The target is an ArsC family reductase from a Gammaproteobacteria bacterium.

Target sequence: MLTIYGIPNCDTCRKARKWLEQNSVQHQFHDVRVDGLDIETLTRWADRSDWKELLNTRSLTWRKIPQADREDIAMGSAISLMLMQPTLIKRPILECEEFIAIGFTPEQYEKLIG

Starting minibinder sequence: GAAEYAFREIRKLKDRRIARFFRRYLRRLDRLIRAGDYDEFLRVFLEFVERMNKRLASAPDDDVELVRELQMPLYLEVQRRIRAQ

Structure prediction before any mutation:
């Protein structure tokens, strides 16, 4: 079962969901802002990927964290921050048993699914 | 500190069940900060965030925003104390 995690009003998330629908790919959508995430899910993503790739350091949420509090951040701290503030997670995340994908391009999705 | 600020600000939460849940954890977390038990603080804090996230799914947007605004300073204050050791 494919799950796409994101935020409904995110342009990249909308493009990813549209691609999946147009290609008749069964999937579930998970709204990370409203439904949240648990530590088990974030830890799984960090283990299945490079955890630094999950972290959205270009977000306003990240930039509002004082530099002294975010410099030299460790994996555990990053996971904790992402759990508290889902906007710190790059989006969308597409996950199934076989793979995890961070972000969206049609080429990436075709390679993984097509 | 961050706990004293949070004790005042949770009075602004519209959903009384969320406010009561937050206050219960906040008392526990504040005791752990005062005791310097930061390993236990971190474990309890993550439990708090996970359980609160489930409750926030049906909460007013203003409550969601306030809860998240109050959680971050608690975490960061403890991280600063750990670094200072």
């Amino acid at each position: 079962m494919l799950t796409i995690y994101g935020i409904p009003n995110c342009d990249t998330c909308r493009k990813a969901r549209k691609w999946l629908e147009q290609n008749s790919v069964q999937h579930q959508f998970h709204d990370v802002r409203v439904d949240g995430l648990d530590i088990e899910t974030l830890t799984r993503w960090a283990d299945r990927s490079d955890w630094k790739e999950l972290l959205n350091t270009r977000s306003l949420t990240w930039r509002k964290i004082p530099q002294a509090d975010r410099e030299d951040i460790a994996m555990g701290s990053a996971i904790s921050l992402m759990l508290m503030q889902p906007t710190l997670i790059k989006r969308p995340i597409l996950e199934c048993e076989e793979f995890i994908a961070i972000g969206f391009t049609p080429e990436q999705y075709e390679k993984l699914i097509g | 500190g961050a706990a004293e600020y949070a004790f005042r600000e949770i009075r602004k939460l519209k959903d009384r069940r969320i406010a009561r849940f937050f206050r219960r954890y906040l008392r526990r977390l504040d005791r752990l900060i005062r005791a310097g038990d930061y390993d236990e603080f971190l474990r309890v804090f993550l439990e708090f965030v996970e359980r609160m996230n489930k409750r926030l799914a049906s909460a007013p947007d203003d409550d969601v925003e306030l809860v998240r605004e109050l959680q971050m300073p608690l975490y960061l204050e403890v991280q600063r104390r750990i670094r200072a050791q």

Every structure and every effect on binding described here is a computational prediction, not a measurement.

The first trial combines V49W and A57W in binder helix 3, and predicted binding is much weaker. Val49 rests against target Leu83 and Met84, while Ala57 only grazes target Val34. With both tryptophans in place, the model cannot position the binder reliably. Excess bulk is a plausible cause, though either mutation could be responsible. The starting design remains the template.

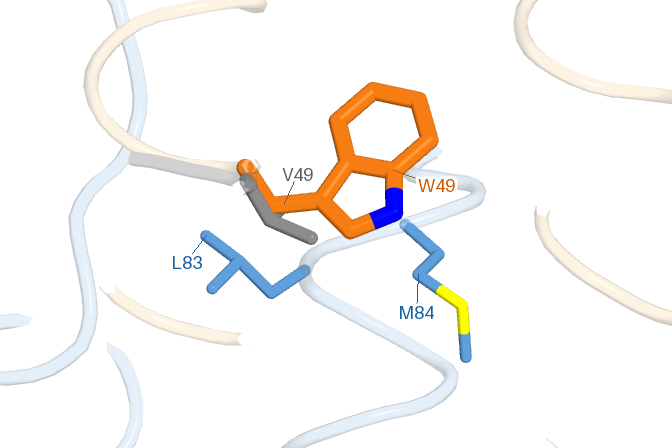
V49W beside target Leu83 and Met84, with the old side chain in gray, the new one in orange and target residues in blue. In every panel, a dashed line is a polar contact in that particular model; the text follows the consensus of the predictions, so the two can differ.

Trial 2, R80I in helix 4, is predicted to impair binding. Binder Arg80 lies against target Asp69 and forms a salt bridge with it. Isoleucine is shorter and uncharged and finds no lasting partner, so the interaction seems to be given up for nothing in return. The mutation is dropped.

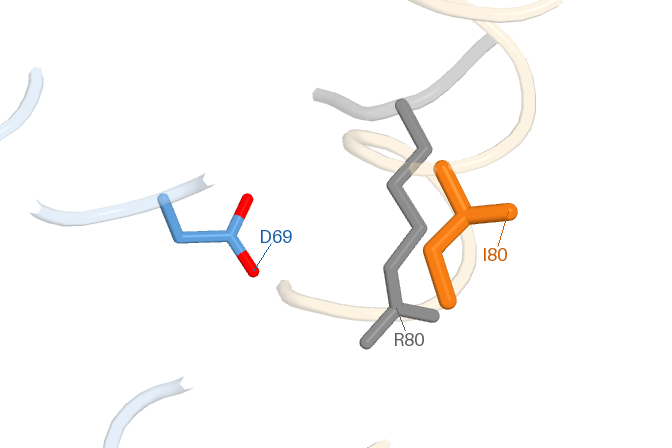
R80I near target Asp69.

In trial 3, Q71Y, also in helix 4, is predicted to improve binding. Gln71 hardly reaches target Met84, whereas the tyrosine packs against it. Methionine's flexible, sulfur-containing side chain pairs well with aromatic rings, which probably explains the gain, even though binder Met72 loses contact with target Gln85. This design becomes the template.

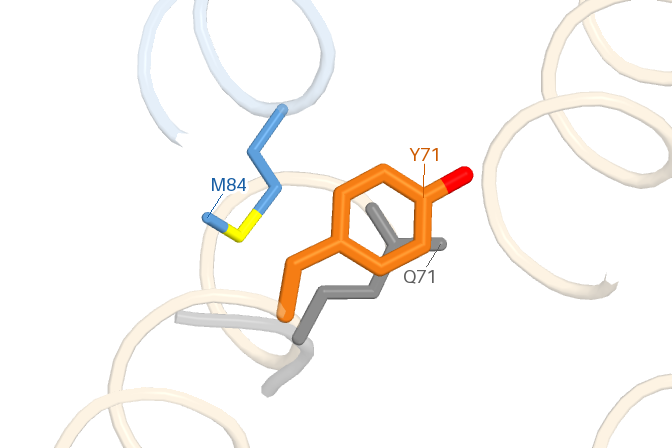
Q71Y next to target Met84.

Trial 4 pairs L46F with A57S in helix 3 and underperforms badly in silico. Leu46 sits against target Ser80, and phenylalanine keeps that contact while extending to target Met84. Serine at 57, like alanine, just brushes target Val34. These contacts offer no clear explanation for the decline, and neither mutation is kept.

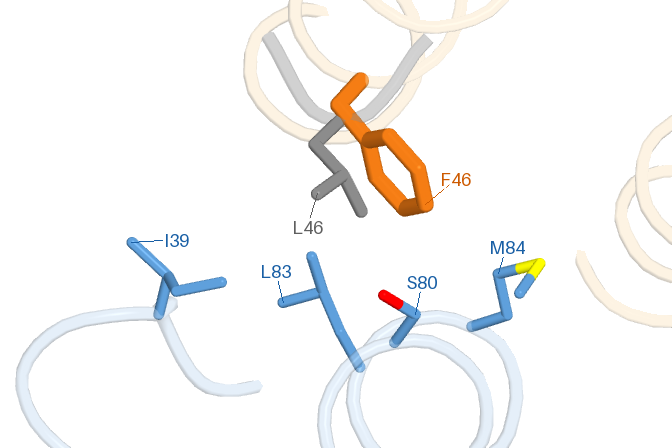
L46F among target Ile39, Ser80, Leu83 and Met84.

Trial 5 brings in L46H and L76F, which together are predicted to be advantageous. Where Leu46 merely leaned on target Ser80, histidine hydrogen-bonds to it and packs against target Ile39 and Leu83, a good use of a ring that is both flat and polar. In helix 4, Leu76 touched only target Asp69, but the larger phenylalanine also reaches the hydrophobic target residues Ile65 and Leu81.

The surroundings adjust too. Binder Tyr71 gains a hydrogen bond to the backbone of target Met84, and binder Arg68 lets go of target Pro86 and now bonds to target Gln85 through its side chain instead of its backbone. The credit cannot be divided from this trial alone, and both mutations enter the template.

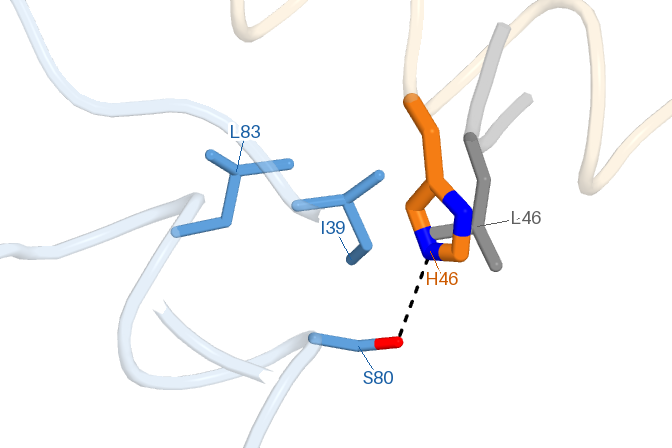
L46H with target Ile39, Ser80 and Leu83.

With F45I and E50Q in helix 3, trial 6 is predicted to be highly damaging. Phe45 packs against target Met84, which the smaller isoleucine scarcely reaches. Glutamine at 50 preserves what glutamate did, contacting target Asp38 and Leu83 and hydrogen-bonding to the backbone of target Ile39. Binder Asn53, meanwhile, loses its bond to the backbone of target Leu83. The missing ring is the more obvious suspect, but the mutations are not tested separately, and the template stands.

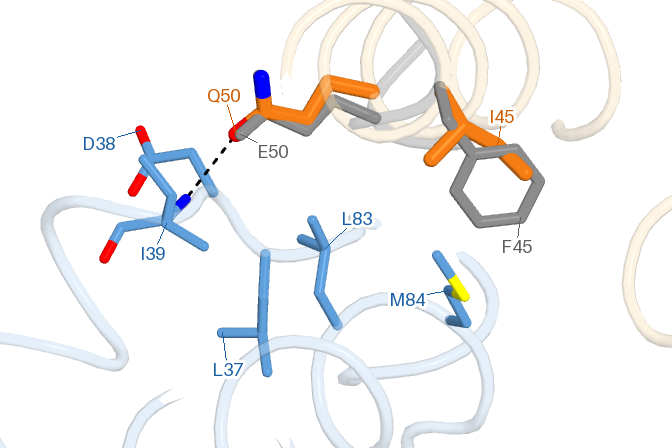
E50Q and F45I beside target Leu37, Asp38, Ile39, Leu83 and Met84.

Trial 7 makes the single mutation R80P, and predicted binding is weaker. The salt bridge to target Asp69 disappears, and proline makes no steady contact in its place. Binder Gln79 picks up a hydrogen bond to target Ser77, while binder Arg68 loses the one to target Gln85. As with isoleucine, removing the arginine alone appears to carry a cost, and the template is unchanged.

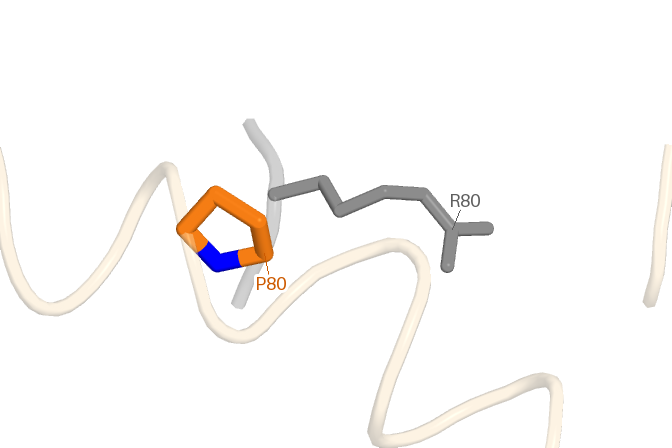
R80P, with the old binder laid onto the new pose and no target residue near enough to draw.

H46N, in trial 8, is predicted to be strongly deleterious. Asparagine keeps histidine's hydrogen bond to target Ser80 and its contacts with target Ile39 and Leu83, although binder Arg68 again loses its bond to target Gln85. The local contacts do not account for so large an effect. Perhaps the imidazole ring fills the site more snugly than a small amide can. His46 stays.

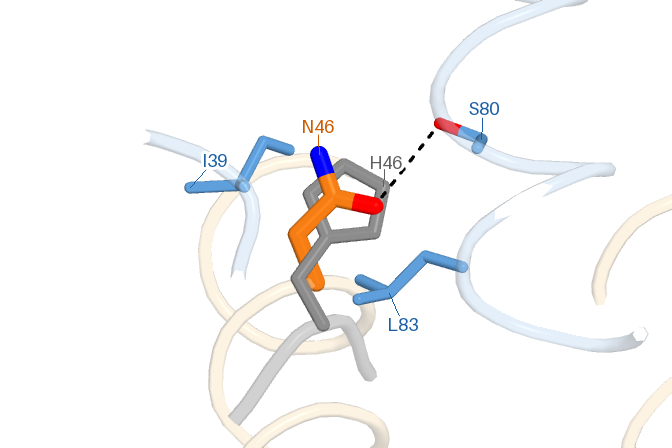
H46N with target Ile39, Ser80 and Leu83.

Trial 9 combines R68S and Y71F in helix 4 and is predicted to impair binding severely. Arg68 hydrogen-bonds to target Gln85 and to the backbone of target Met84, whereas the short serine manages only a bond from its own backbone to Gln85. Phenylalanine at 71 still packs on Met84 but lacks the hydroxyl that bonded to that residue's backbone. Stripping polar contacts from this stretch of the target probably does the harm, and the pair is discarded.

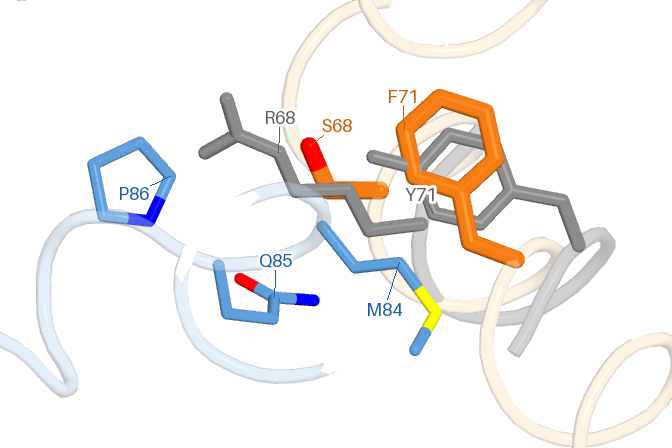
R68S and Y71F near target Met84, Gln85 and Pro86.

In trial 10, R68N with F76L underperforms the template in silico. Asparagine, like serine, replaces the arginine's side-chain hydrogen bonds with a backbone bond to target Gln85. Returning to leucine at 76 keeps the contact with target Asp69 but gives up target Ile65 and Leu81, and binder Tyr71 loses its bond to the backbone of target Met84. Both new side chains seem short of reach, and neither is retained.

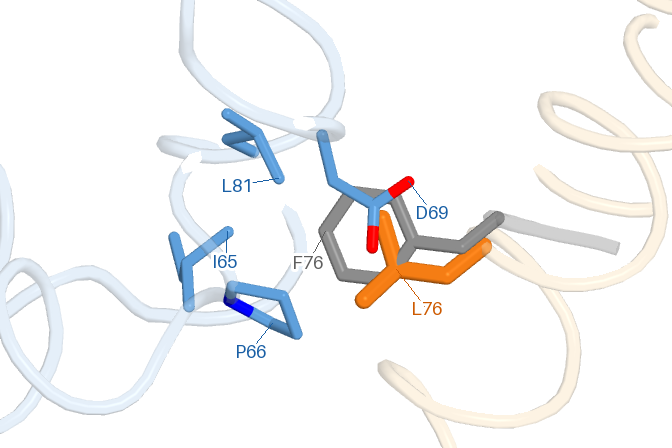
F76L among target Ile65, Pro66, Asp69 and Leu81.

Trial 11 couples E47R with R80P and is predicted to be roughly neutral. Position 47, in helix 3, has no stable contact with the target as glutamate or as arginine. Proline at 80 again forfeits the salt bridge to target Asp69, and binder Phe76 slips away from target Ile65. Since R80P alone was predicted to weaken binding, E47R appears to compensate, possibly through longer-range electrostatics, though no direct contact shows how. The template does not change.

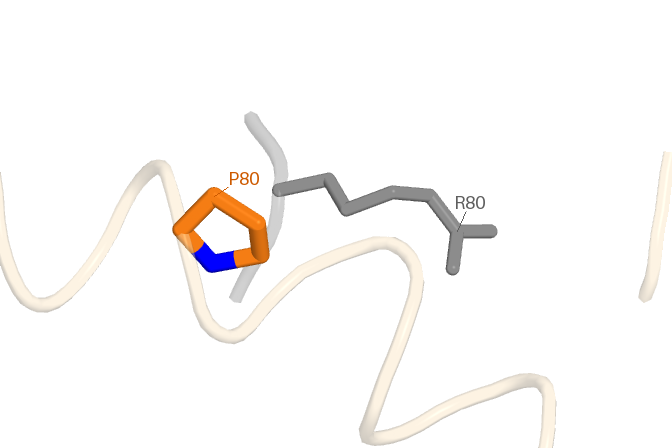
R80P as modelled in trial 11, with the old binder laid onto the new pose and no target residue close enough to show.

Trial 12 tests E50W, and predicted binding is far weaker. Glu50 touches target Asp38 and Leu83 and hydrogen-bonds to the backbone of target Ile39. Tryptophan lies against target Leu37 and Asp38 instead, losing both the hydrogen bond and the Leu83 contact. Although the glutamate sits near another acidic residue, its slim shape and ability to accept a hydrogen bond apparently matter more than a broad hydrophobic surface. It stays in the template.

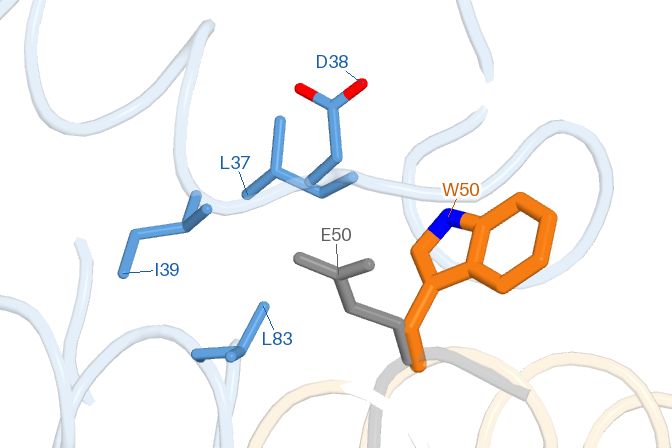
E50W with target Leu37, Asp38, Ile39 and Leu83.

The R68Y and Y71Q pair of trial 13 is predicted to be very damaging. Tyrosine at 68 packs against target Gln85 but reproduces none of the arginine's hydrogen bonds. Glutamine at 71 makes only glancing contact with target Met84, giving up the tyrosine's packing and its bond to the target backbone. The result agrees with trial 3, although position 68 may share the blame. Both mutations are set aside.

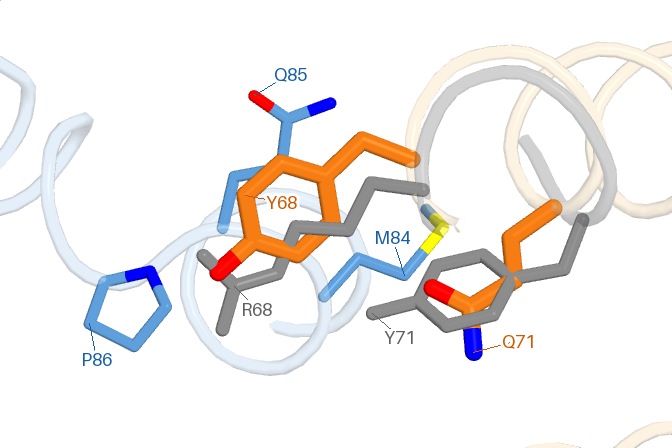
R68Y and Y71Q beside target Met84, Gln85 and Pro86.

Trial 14 joins P73A to R80P, both in helix 4, and outperforms the template in silico. Neither proline nor alanine at 73 makes steady contact with the target, and Pro80 once more removes the salt bridge to target Asp69. Binder Arg68 trades its hydrogen bond to target Gln85 for packing on Gln85 and Pro86, and binder Met72 gains target Leu81. Binder Tyr71 loses its bond to the backbone of target Met84, and binder Phe76 loses target Ile65.

These exchanges do not clearly explain the gain, but the comparison with R80P alone points to P73A. Proline has no backbone NH and disrupts a helix, while alanine favors one, so the mutation may steady the segment that presents Met72, Tyr75 and Phe76 to the target. Both mutations are carried into the new template.

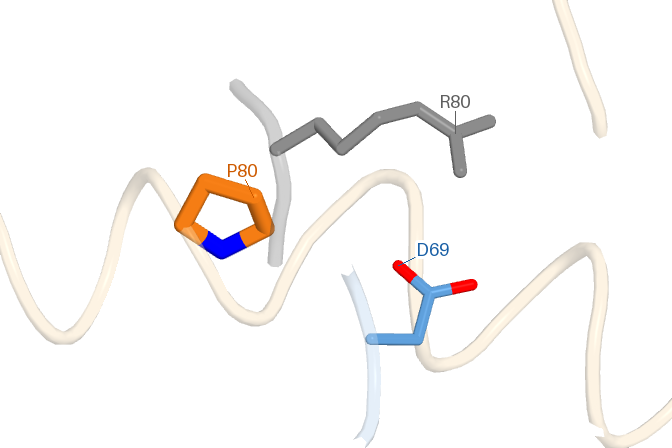
R80P near target Asp69.

In trial 15, M72Y is predicted to be deleterious. Binder Met72 nestles among target Ile65, Leu81 and Met84, but tyrosine keeps only Leu81. Binder Arg68 regains its hydrogen bond to target Gln85 and loses target Pro86. A flexible methionine can presumably follow this uneven hydrophobic surface better than a rigid ring, and it is retained.

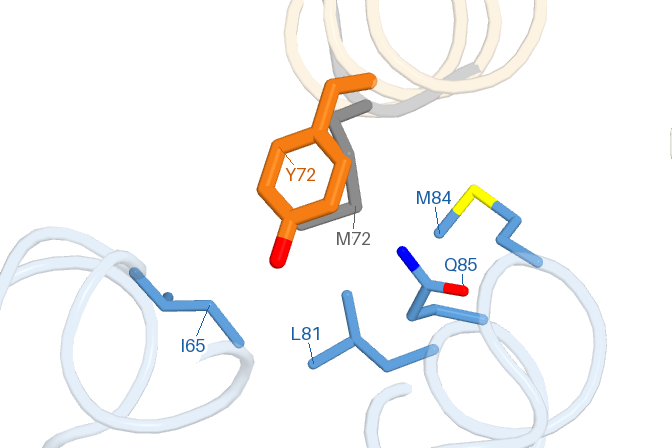
M72Y among target Ile65, Leu81, Met84 and Gln85.

Trial 16 introduces K54S and Y75L, and predicted binding weakens sharply. Lys54 in helix 3 lies against target Gly36, which serine does not reach. Tyr75 in helix 4 packs on target Ser77, Ser80 and Met84 and hydrogen-bonds to Ser77. Leucine keeps that packing and adds target Leu81, but cannot make the bond. The binder also seems to shift, with helix 3 gaining contacts at target Gly76 while His46 and Glu50 lose target Leu83. Either mutation could drive this, and neither is adopted.

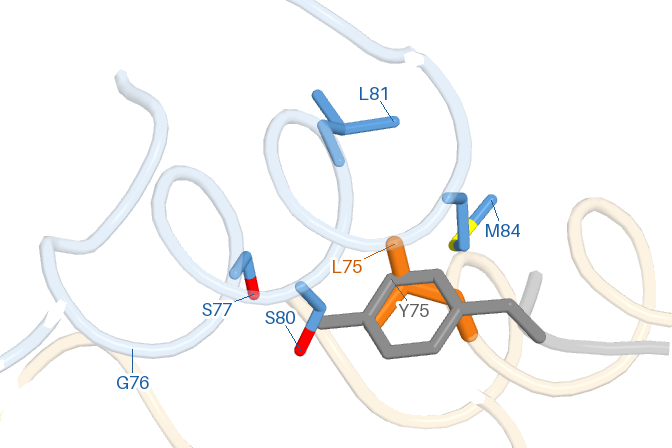
Y75L with target Gly76, Ser77, Ser80, Leu81 and Met84.

In trial 17, E50K together with Y75E is predicted to impair binding greatly. No dependable binding arrangement emerges, so the new contacts are unknown. Lysine might look a natural partner for target Asp38, but it cannot accept the hydrogen bond that Glu50 takes from the backbone of target Ile39. Glutamate at 75 would swap a ring for a charge beside target Met84. Either could be costly, and the template is kept.

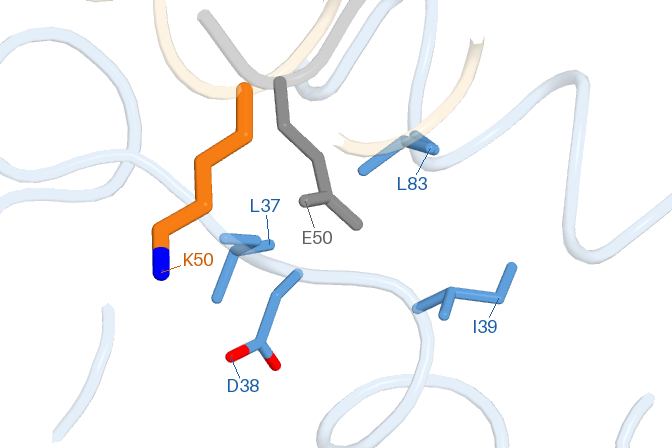
E50K near target Leu37, Asp38, Ile39 and Leu83.

The best design overall is that of trial 14, carrying L46H, Q71Y, P73A, L76F and R80P. Its interface is modelled with confidence, and its predicted binding is far stronger than that of the starting design.

Final sequence: GAAEYAFREIRKLKDRRIARFFRRYLRRLDRLIRAGDYDEFLRVFHEFVERMNKRLASAPDDDVELVRELYMALYFEVQPRIRAQ

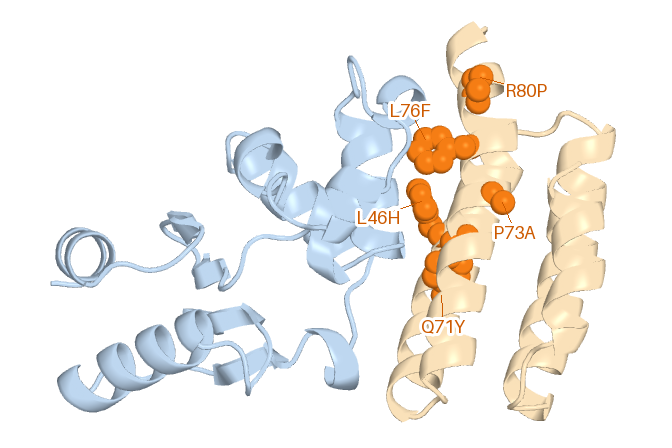
The final complex, with the target in pale blue, the binder in pale orange and side chains that differ from the start as orange spheres.

The predictions favor a binder that surrounds target Met84 and its neighbors Leu81 and Leu83 with well-fitted hydrophobic side chains from helices 3 and 4. In the binder, that means aromatic rings at 45, 71, 75 and 76, a compact valine at 49 and a flexible methionine at 72. Support is most direct for Tyr71 and Met72, since the other positions were changed only in pairs.

Around this core, the predictions favor polar groups with the right reach: His46 for target Ser80, Glu50 and Asn53 for the backbones of target Ile39 and Leu83, Arg68 for the backbone of target Met84, and the Tyr75 hydroxyl for target Ser77. They also favor alanine over proline at 73, and with that change the design can do without the salt bridge from position 80 to target Asp69.

They disfavor tryptophan at 50, tyrosine at 72, asparagine at 46 and removing Arg80 on its own. Designs that crowd positions 49 and 57, replace Arg68, or give up the ring at 45 or 75 also fare poorly in silico.